# Design review: a minibinder against a Planctomycetota nucleotidyltransferase domain-containing protein

## The starting design and how it sits

The starting design is a 71-residue minibinder that lays two helices and a loop against a nucleotidyltransferase domain-containing protein from a Planctomycetota bacterium. The target sequence may be a single domain of that protein. All structures and binding changes described here come from computation, not from laboratory measurement.

Target sequence: MKTRNANLSSRTPDSCVVELREMLQEVLGDDFVRLYHYGSRVEGGADPESDYDVLCVTRRPLSRRQKDEIMDRRMDIELSHAVLFDLHFRHGGQTNSASLLYSPFMDHVISEGIVV

Starting binder sequence: VNLTPAQIRMAKRGRRKADRENPAAWRYFRRLLRELLGLGPKPGDDEDYDYEANADPEVAELIEQLRALIA

Co-folded model of the target and the binder:
Amino acid sequence: MKTRNANLSSRTPDSCVVELREMLQEVLGDDFVRLYHYGSRVEGGADPESDYDVLCVTRRPLSRRQKDEIMDRRMDIELSHAVLFDLHFRHGGQTNSASLLYSPFMDHVISEGIVV
Amino acid sequence: VNLTPAQIRMAKRGRRKADRENPAAWRYFRRLLRELLGLGPKPGDDEDYDYEANADPEVAELIEQLRALIA
Repeated sequence: MKTRNANLSSRTPDSCVVELREMLQEVLGDDFVRLYHYGSRVEGGADPESDYDVLCVTRRPLSRRQKDEIMDRRMDIELSHAVLFDLHFRHGGQTNSASLLYSPFMDHVISEGIVV
Repeated sequence: VNLTPAQIRMAKRGRRKADRENPAAWRYFRRLLRELLGLGPKPGDDEDYDYEANADPEVAELIEQLRALIA
């Protein structure tokens, strides 16, 4: 059986997105499923000032406490690294096949992004 | 960028209020954050929307303090 790299654009994720994933895992616990990094910084063509495009898949919708905590703690990461995240969330109900959760946006993120 | 702890707390509070209340306020706040971080304009952020017509007083004060840091 021959195995090829499924994502040749995949590289070691930048430290800022690793810190973001670690923070999301702490805040979300068992609700954390996956963090994708996509967009120009992964796909090519980014300038150094481009936002970090990231999408977090969760099992359930975020609570207000989780939203507030994530909003605060992502800012700490953004300030310390001098970057901005463009952070989106999708929960399990949004990823089911019976809905528009398989939108062109989600298809792009899954096919062209990297798992952090 | 070197923000004091008080400035960081104010920025976090303003970020939450802008996100909750008004997308235009959030885009304006994001533009200020990009400037503080030494980042160039994001496509779509170059809108000249004057948030003052929509500002909550607490968000307006935060924005004034962030502008002072940039100046």

The binder's first helix runs along a target helix that mixes hydrophobic and charged side chains. Binder I8, together with L3 in the preceding loop, rests against target L79. Binder K12 and R16 form salt bridges with target D76 and D72, respectively. Binder R15 lies across target M71 and M75, and binder D19 also touches that M71. Like charges approach each other where binder R15 nears target R74 and binder R20 nears target R64.

On the second helix, binder L37 fits against target L79, A82 and L84, while binder R34 contacts target L84, pairs with D51 and hydrogen-bonds to the backbone of E49. In the following loop, binder L39 meets target E49 and V83, the backbone of binder G40 hydrogen-bonds to target E49, and binder K42 pairs with target D51 and D86.

## The binder's N-terminal region and the loop after helix 2

If we introduce L3N, the prediction is looser binding than for the starting design. Binder L3 makes a hydrophobic contact with target L79, and the mutant cannot be placed on the target with confidence. Asparagine is shorter and polar, so it is probably a poor partner for that leucine. The starting design remains the running best.

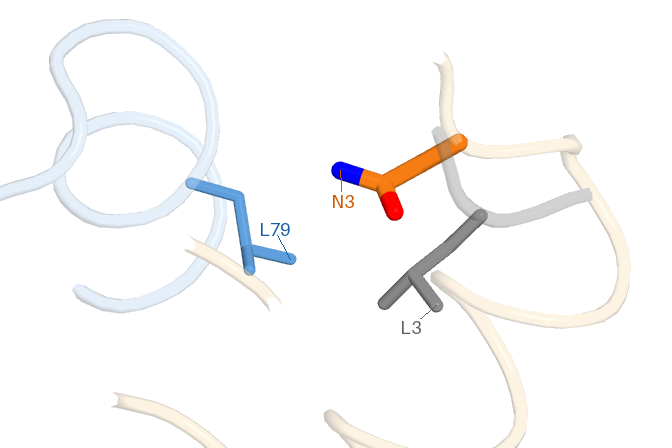
The L3N mutation beside target L79, with the old side chain in gray, the new one in orange and the target in blue. Throughout, dashed lines are the polar contacts of just the one model drawn; only those that persist from model to model count as bonds in the text.

K12Q is predicted to be unfavorable for binding in the starting design. On helix 1, binder K12 lies against target D72 and forms a salt bridge with target D76. Glutamine can hydrogen-bond but carries no charge, so losing the ion pair may be more than this particular interface can absorb. The mutant has no reliable bound structure in which to check that idea, and it is set aside.

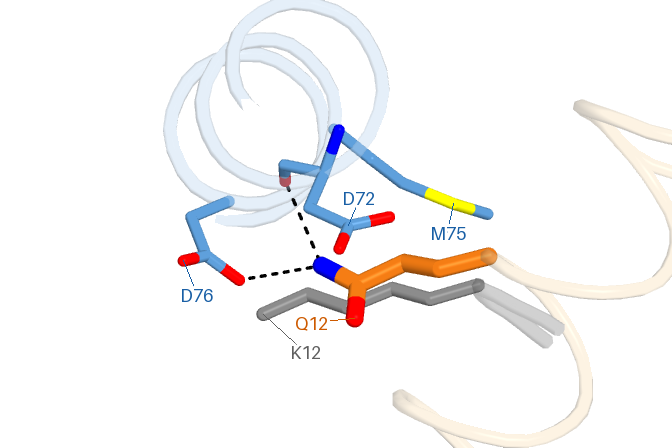
The K12Q mutation with target D72, M75 and D76.

For L39A, the computed verdict is detrimental. Binder L39 reaches from the loop after helix 2 to target E49 and V83, whereas the alanine mutant has no well-defined position on the target. A methyl group presumably cannot cover the surface that leucine does, and the leucine stays.

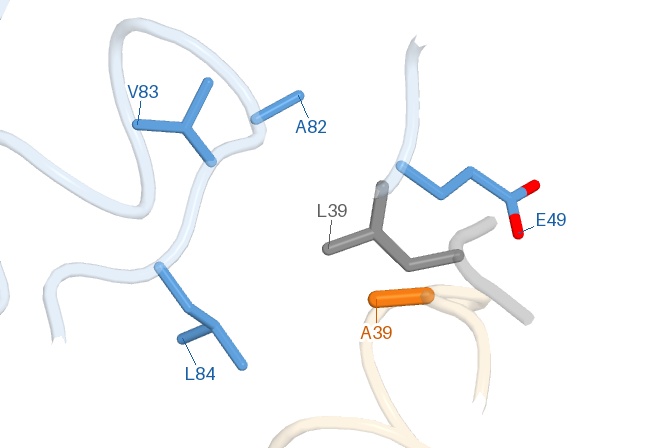
The L39A mutation among target E49, A82, V83 and L84.

The A11L change seems to help predicted binding a great deal. Binder A11, on helix 1, only grazes target M75, while leucine extends far enough to settle against it. Binder L33 on helix 2 also gains a contact with target L84. The likely explanation is that the larger side chain fills spare room beside the flexible, nonpolar methionine and helps both helices seat. A11L is carried forward as the running best.

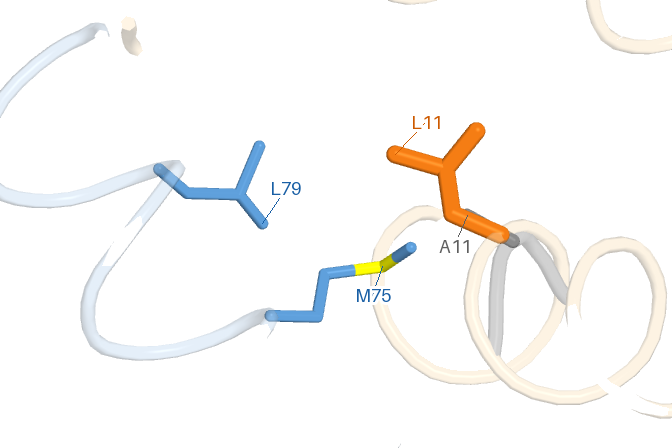
The A11L mutation next to target M75 and L79.

The binder with G38R is predicted to be a far weaker hit than the running best. Binder G38 directly follows helix 2 and hardly meets target E49, and with arginine there the docking becomes uncertain. So slight a contact does not explain the loss. Glycine may permit a backbone turn that other residues resist, or there may be no room for arginine, despite the nearby acid.

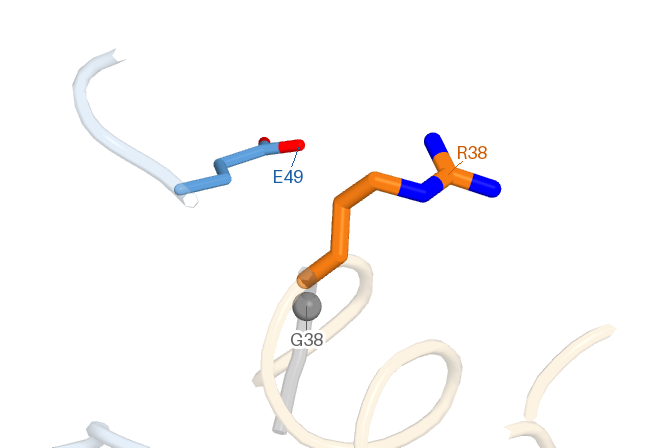
The G38R mutation near target E49.

If we introduce K42P, we can expect much looser binding. In the running best, the binder's loop residue K42 forms salt bridges with target D51 and D86, and no dependable complex emerges for the mutant. Proline removes the charge, eliminates the backbone NH and restricts the shape of the loop. This mutant cannot separate those effects, and the lysine is kept.

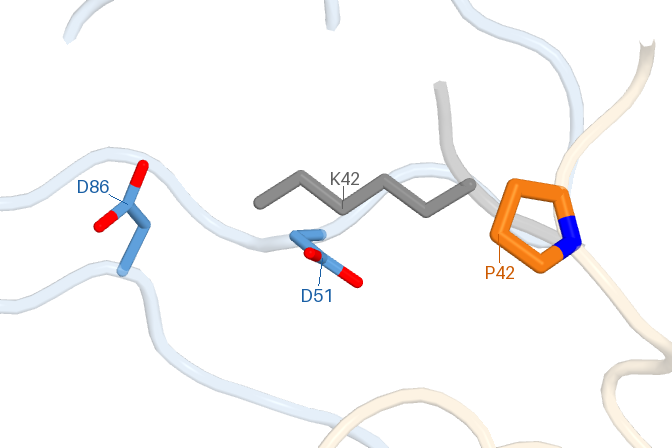
The K42P mutation with target D51 and D86.

## The target's methionines and the acidic patch around D51

R15Q is predicted to be favorable for binding. Binder R15, on helix 1, covers target M71 and M75 and pairs with target E78, but it also brings a positive charge close to target R74. Glutamine keeps the methionine contacts without either charge interaction. Binder R30 on helix 2 now pairs with target E78 and hydrogen-bonds to the backbone of target F85, while binder K12 loses a contact with target M75.

Because binder R30 is itself close to target R74, relief of repulsion is probably only part of the explanation. The site may simply be better served by an arginine arriving from helix 2. The running best becomes A11L/R15Q.

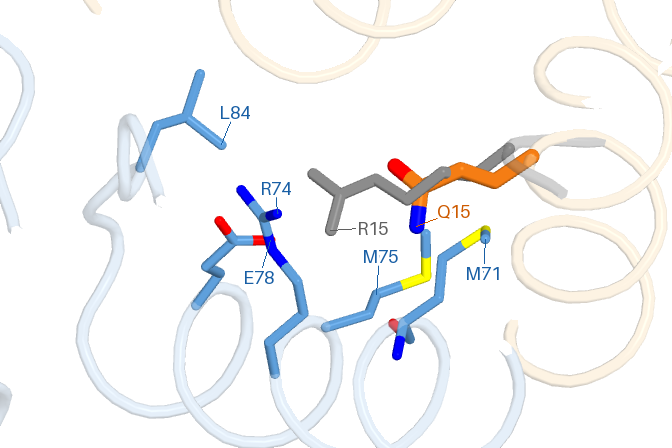
The R15Q mutation among target M71, R74, M75, E78 and L84.

For R34Y, the modelled verdict is strongly detrimental. Binder R34, on helix 2, pairs with target D51 while lying against target L84. Tyrosine could offer a nonpolar surface, but its rigid, neutral ring cannot replace the salt bridge. That mismatch may be why the mutant finds no convincing fit, and it is dropped.

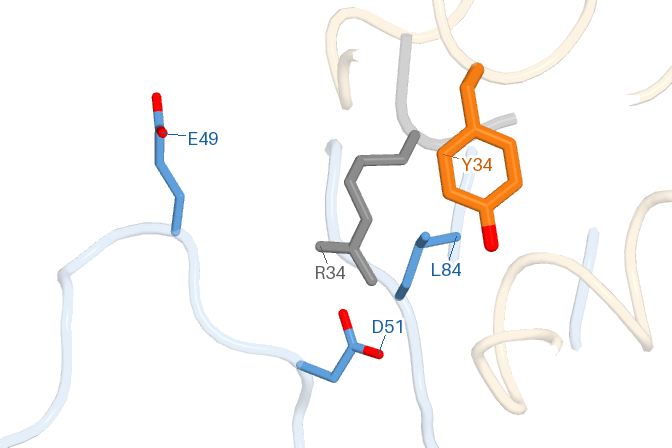
The R34Y mutant laid onto the earlier design's pose, with target E49, D51 and L84.

The Q15I change seems to hurt predicted binding. Binder Q15 touches both target M71 and M75, whereas isoleucine retains only M75. Binder K12 regains its contact with target M75 and binder K42 pairs with target D86, but these gains do not make up the difference. A side chain that branches near the backbone may lack the reach or shape this position needs, so glutamine stays.

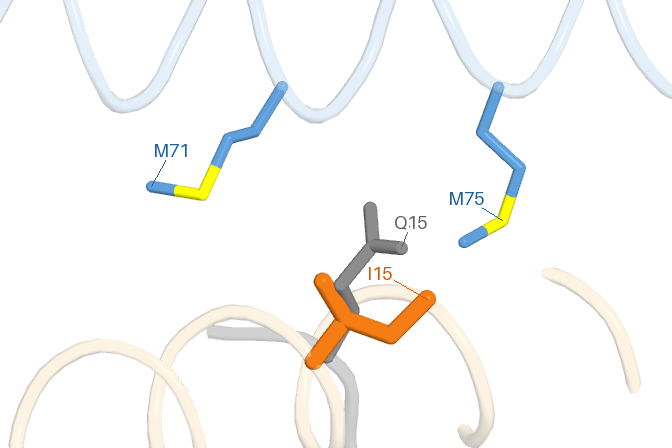
The Q15I mutation beside target M71 and M75.

The binder with K42R is computed to be a hit comparable to the running best. In the A11L/R15Q background, binder K42 has no persistent target contact, while arginine forms salt bridges with target D51 and D86. Exposed ion pairs on a loop may gain little once the costs of shedding water and ordering the side chain are paid. This also suggests that proline's effect here could involve the backbone as well as the charge. K42R is not adopted.

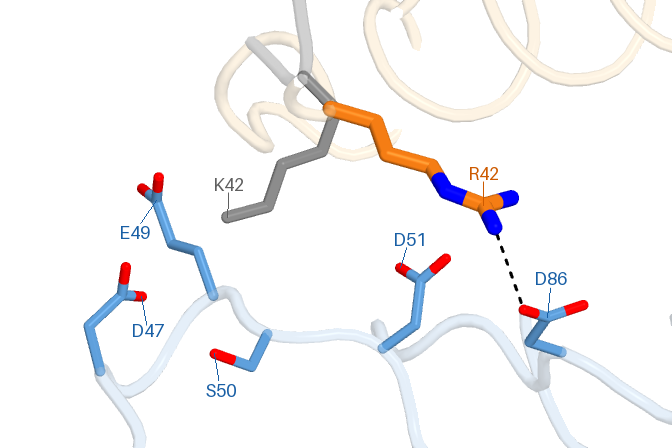
The K42R mutation with target D47, E49, S50, D51 and D86.

## The target helix from D72 to L79 and the neighboring strand

If we introduce R30Y, predicted binding becomes much looser. Binder R30 links helix 2 to target E78 and the backbone of target F85, despite the like charge of target R74 nearby. The tyrosine mutant yields no trustworthy arrangement of the two chains. Arginine's salt bridge and hydrogen bond appear to outweigh the repulsion, although the ring may also fit badly. The arginine is retained.

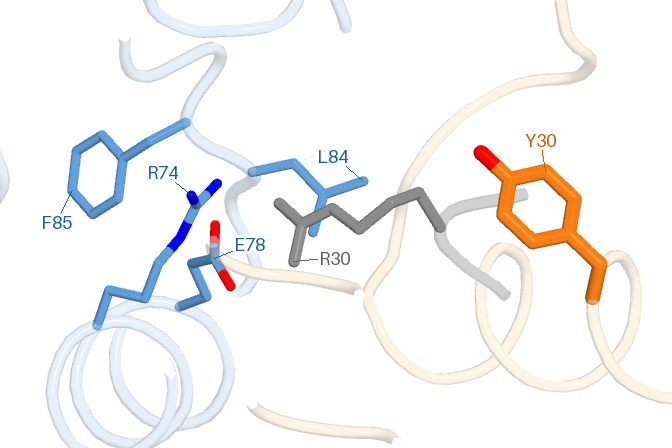
The R30Y mutant laid onto the earlier design's pose, with target R74, E78, L84 and F85.

K12E is predicted to be highly unfavorable for binding. Binder K12 sits against target D72 and pairs with target D76, so glutamate would put a negative charge beside both acids. Repulsion is the natural inference, though the mutant's placement is too uncertain to show its contacts. The running best is unchanged.

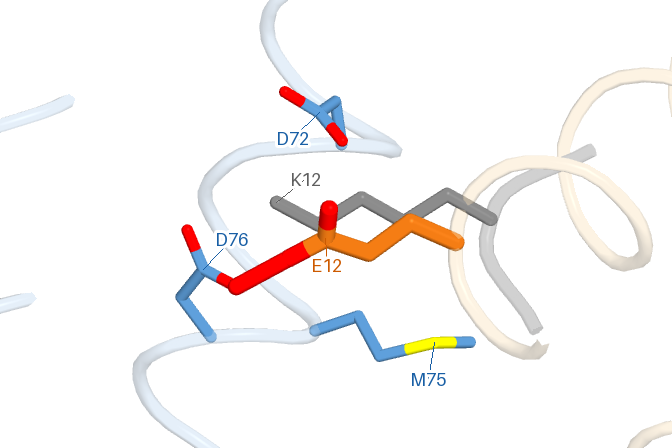
The K12E mutation with target D72, M75 and D76.

For L11D, the computed verdict is severely detrimental. Binder L11 rests on target M75, and replacing it with aspartate leaves the complex unresolved. Burying a short, charged side chain against methionine would be costly, and aspartate is also a poor helix former. Taken with the alanine comparison, this points to a need for nonpolar bulk, and leucine is kept.

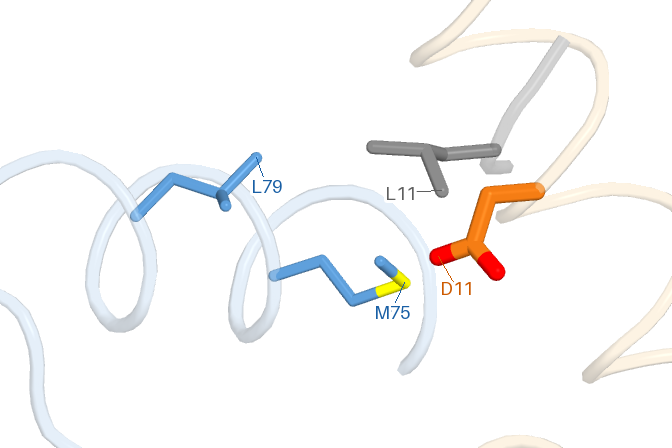
The L11D mutation next to target M75 and L79.

The L37K change seems to hurt badly in the prediction. At the end of helix 2, binder L37 nestles among target L79, A82 and L84. Lysine keeps target A82 and picks up V83, but loses both target leucines. Its charged tip probably turns away from the hydrophobic patch and leaves it poorly covered. The mutation is not carried forward.

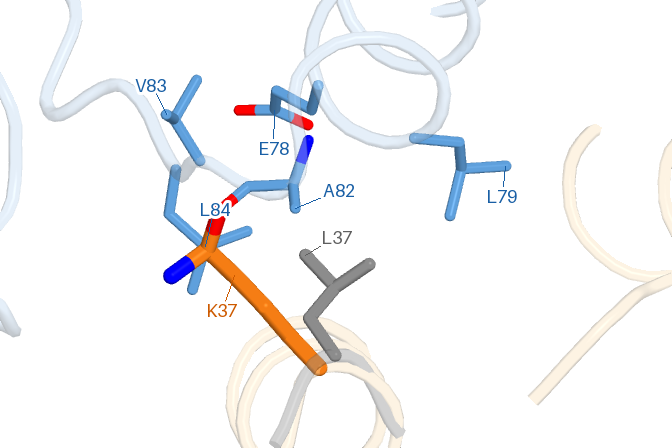
The L37K mutation among target E78, L79, A82, V83 and L84.

The binder with L33F is predicted to be on a par with the running best. Binder L33, on helix 2, touches target L84, while phenylalanine also reaches target M75, E78 and L79. Binder K42 gains a salt bridge with target D86 as well. The contacts do not explain why this broader footprint brings no benefit. The site appears to accept either hydrophobic residue, and leucine stays.

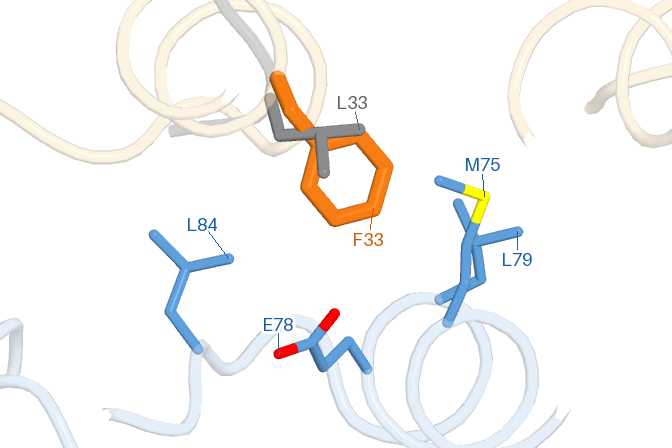
The L33F mutation with target M75, E78, L79 and L84.

## The polar edges and a binder loop away from the interface

If we introduce R34K, modelled binding holds about steady. Like arginine, lysine at binder position 34 pairs with target D51 and lies against target L84, although binder L39 loses its own contact with that leucine. Set beside the tyrosine result, this suggests that a long, flexible, positive side chain is what matters. The running best keeps arginine.

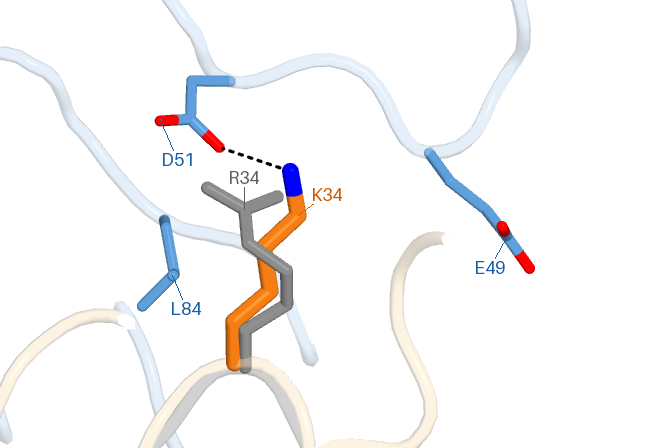
The R34K mutation with target E49, D51 and L84.

K12Q, now made on A11L/R15Q, is predicted to be favorable for binding. Binder Q12 replaces lysine's salt bridge to target D76 with a hydrogen bond. It stays against target D72, hydrogen-bonds to that residue's backbone and adds a contact with target M75, while binder Q15 no longer packs against target M71. K12Q joins the running best.

The same mutation is unfavorable in the starting design, so its value depends on its surroundings. A11L and R15Q may seat helix 1 so that glutamine's hydrogen bonds can form, but no mutant shows which of them enables the reversal.

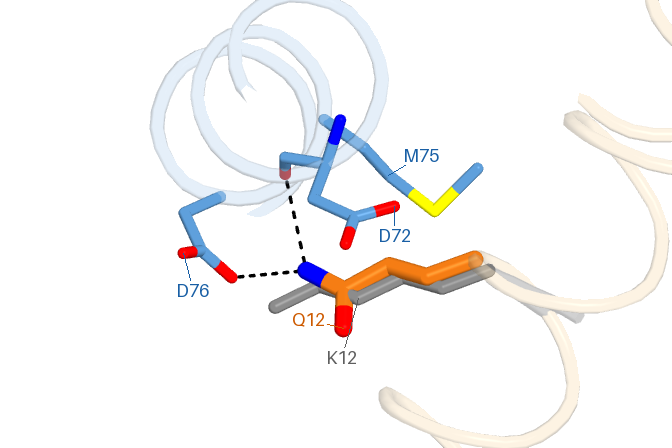
The K12Q mutation beside target D72, M75 and D76.

For Y51P, the predicted verdict is detrimental. Binder position 51 lies in a loop, where neither tyrosine nor proline makes a lasting contact with the target, so interface contacts offer no explanation. Losing the ring or constraining the backbone may disturb the binder's own fold. The tyrosine is retained.

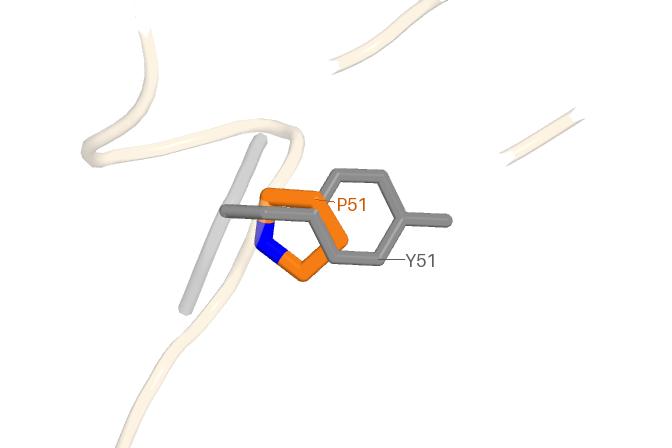
The Y51P mutation, with no target residue close enough to be drawn.

## The whole interface

The best design overall is A11L/K12Q/R15Q, with all of its mutations on helix 1. Its interface is modelled with confidence, and its predicted binding is far better than that of the starting design.

Final binder sequence: VNLTPAQIRMLQRGQRKADRENPAAWRYFRRLLRELLGLGPKPGDDEDYDYEANADPEVAELIEQLRALIA

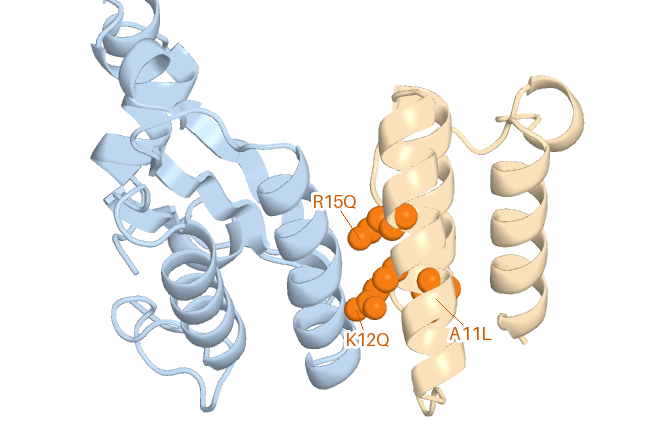
The final complex, with the target in pale blue, the binder in pale orange and the side chains that differ from the start as orange spheres.

The predictions favor a binder that covers target M75, L79, V83 and L84 with sizable hydrophobic side chains. Leucines at binder positions 3, 11, 37 and 39 serve this purpose, with the largest gain coming at position 11. Binder position 33 accepts leucine or phenylalanine. Beside that core, glutamine is preferred to arginine or isoleucine at binder position 15. With binder L11 and Q15 in place, glutamine is also preferred at position 12, where it hydrogen-bonds to target D72 and D76.

On helix 2, the predictions favor positive charge: arginine at binder position 30 for target E78 and the F85 backbone, and arginine or lysine at binder position 34 for target D51. Either basic residue serves at position 42 in the binder's loop.

They argue against polar or charged residues at binder positions 3, 11 and 37, alanine at 11 or 39, an acid at 12 and tyrosine at 30 or 34. In the binder's loops, they favor keeping G38 and avoiding proline at 42 and 51.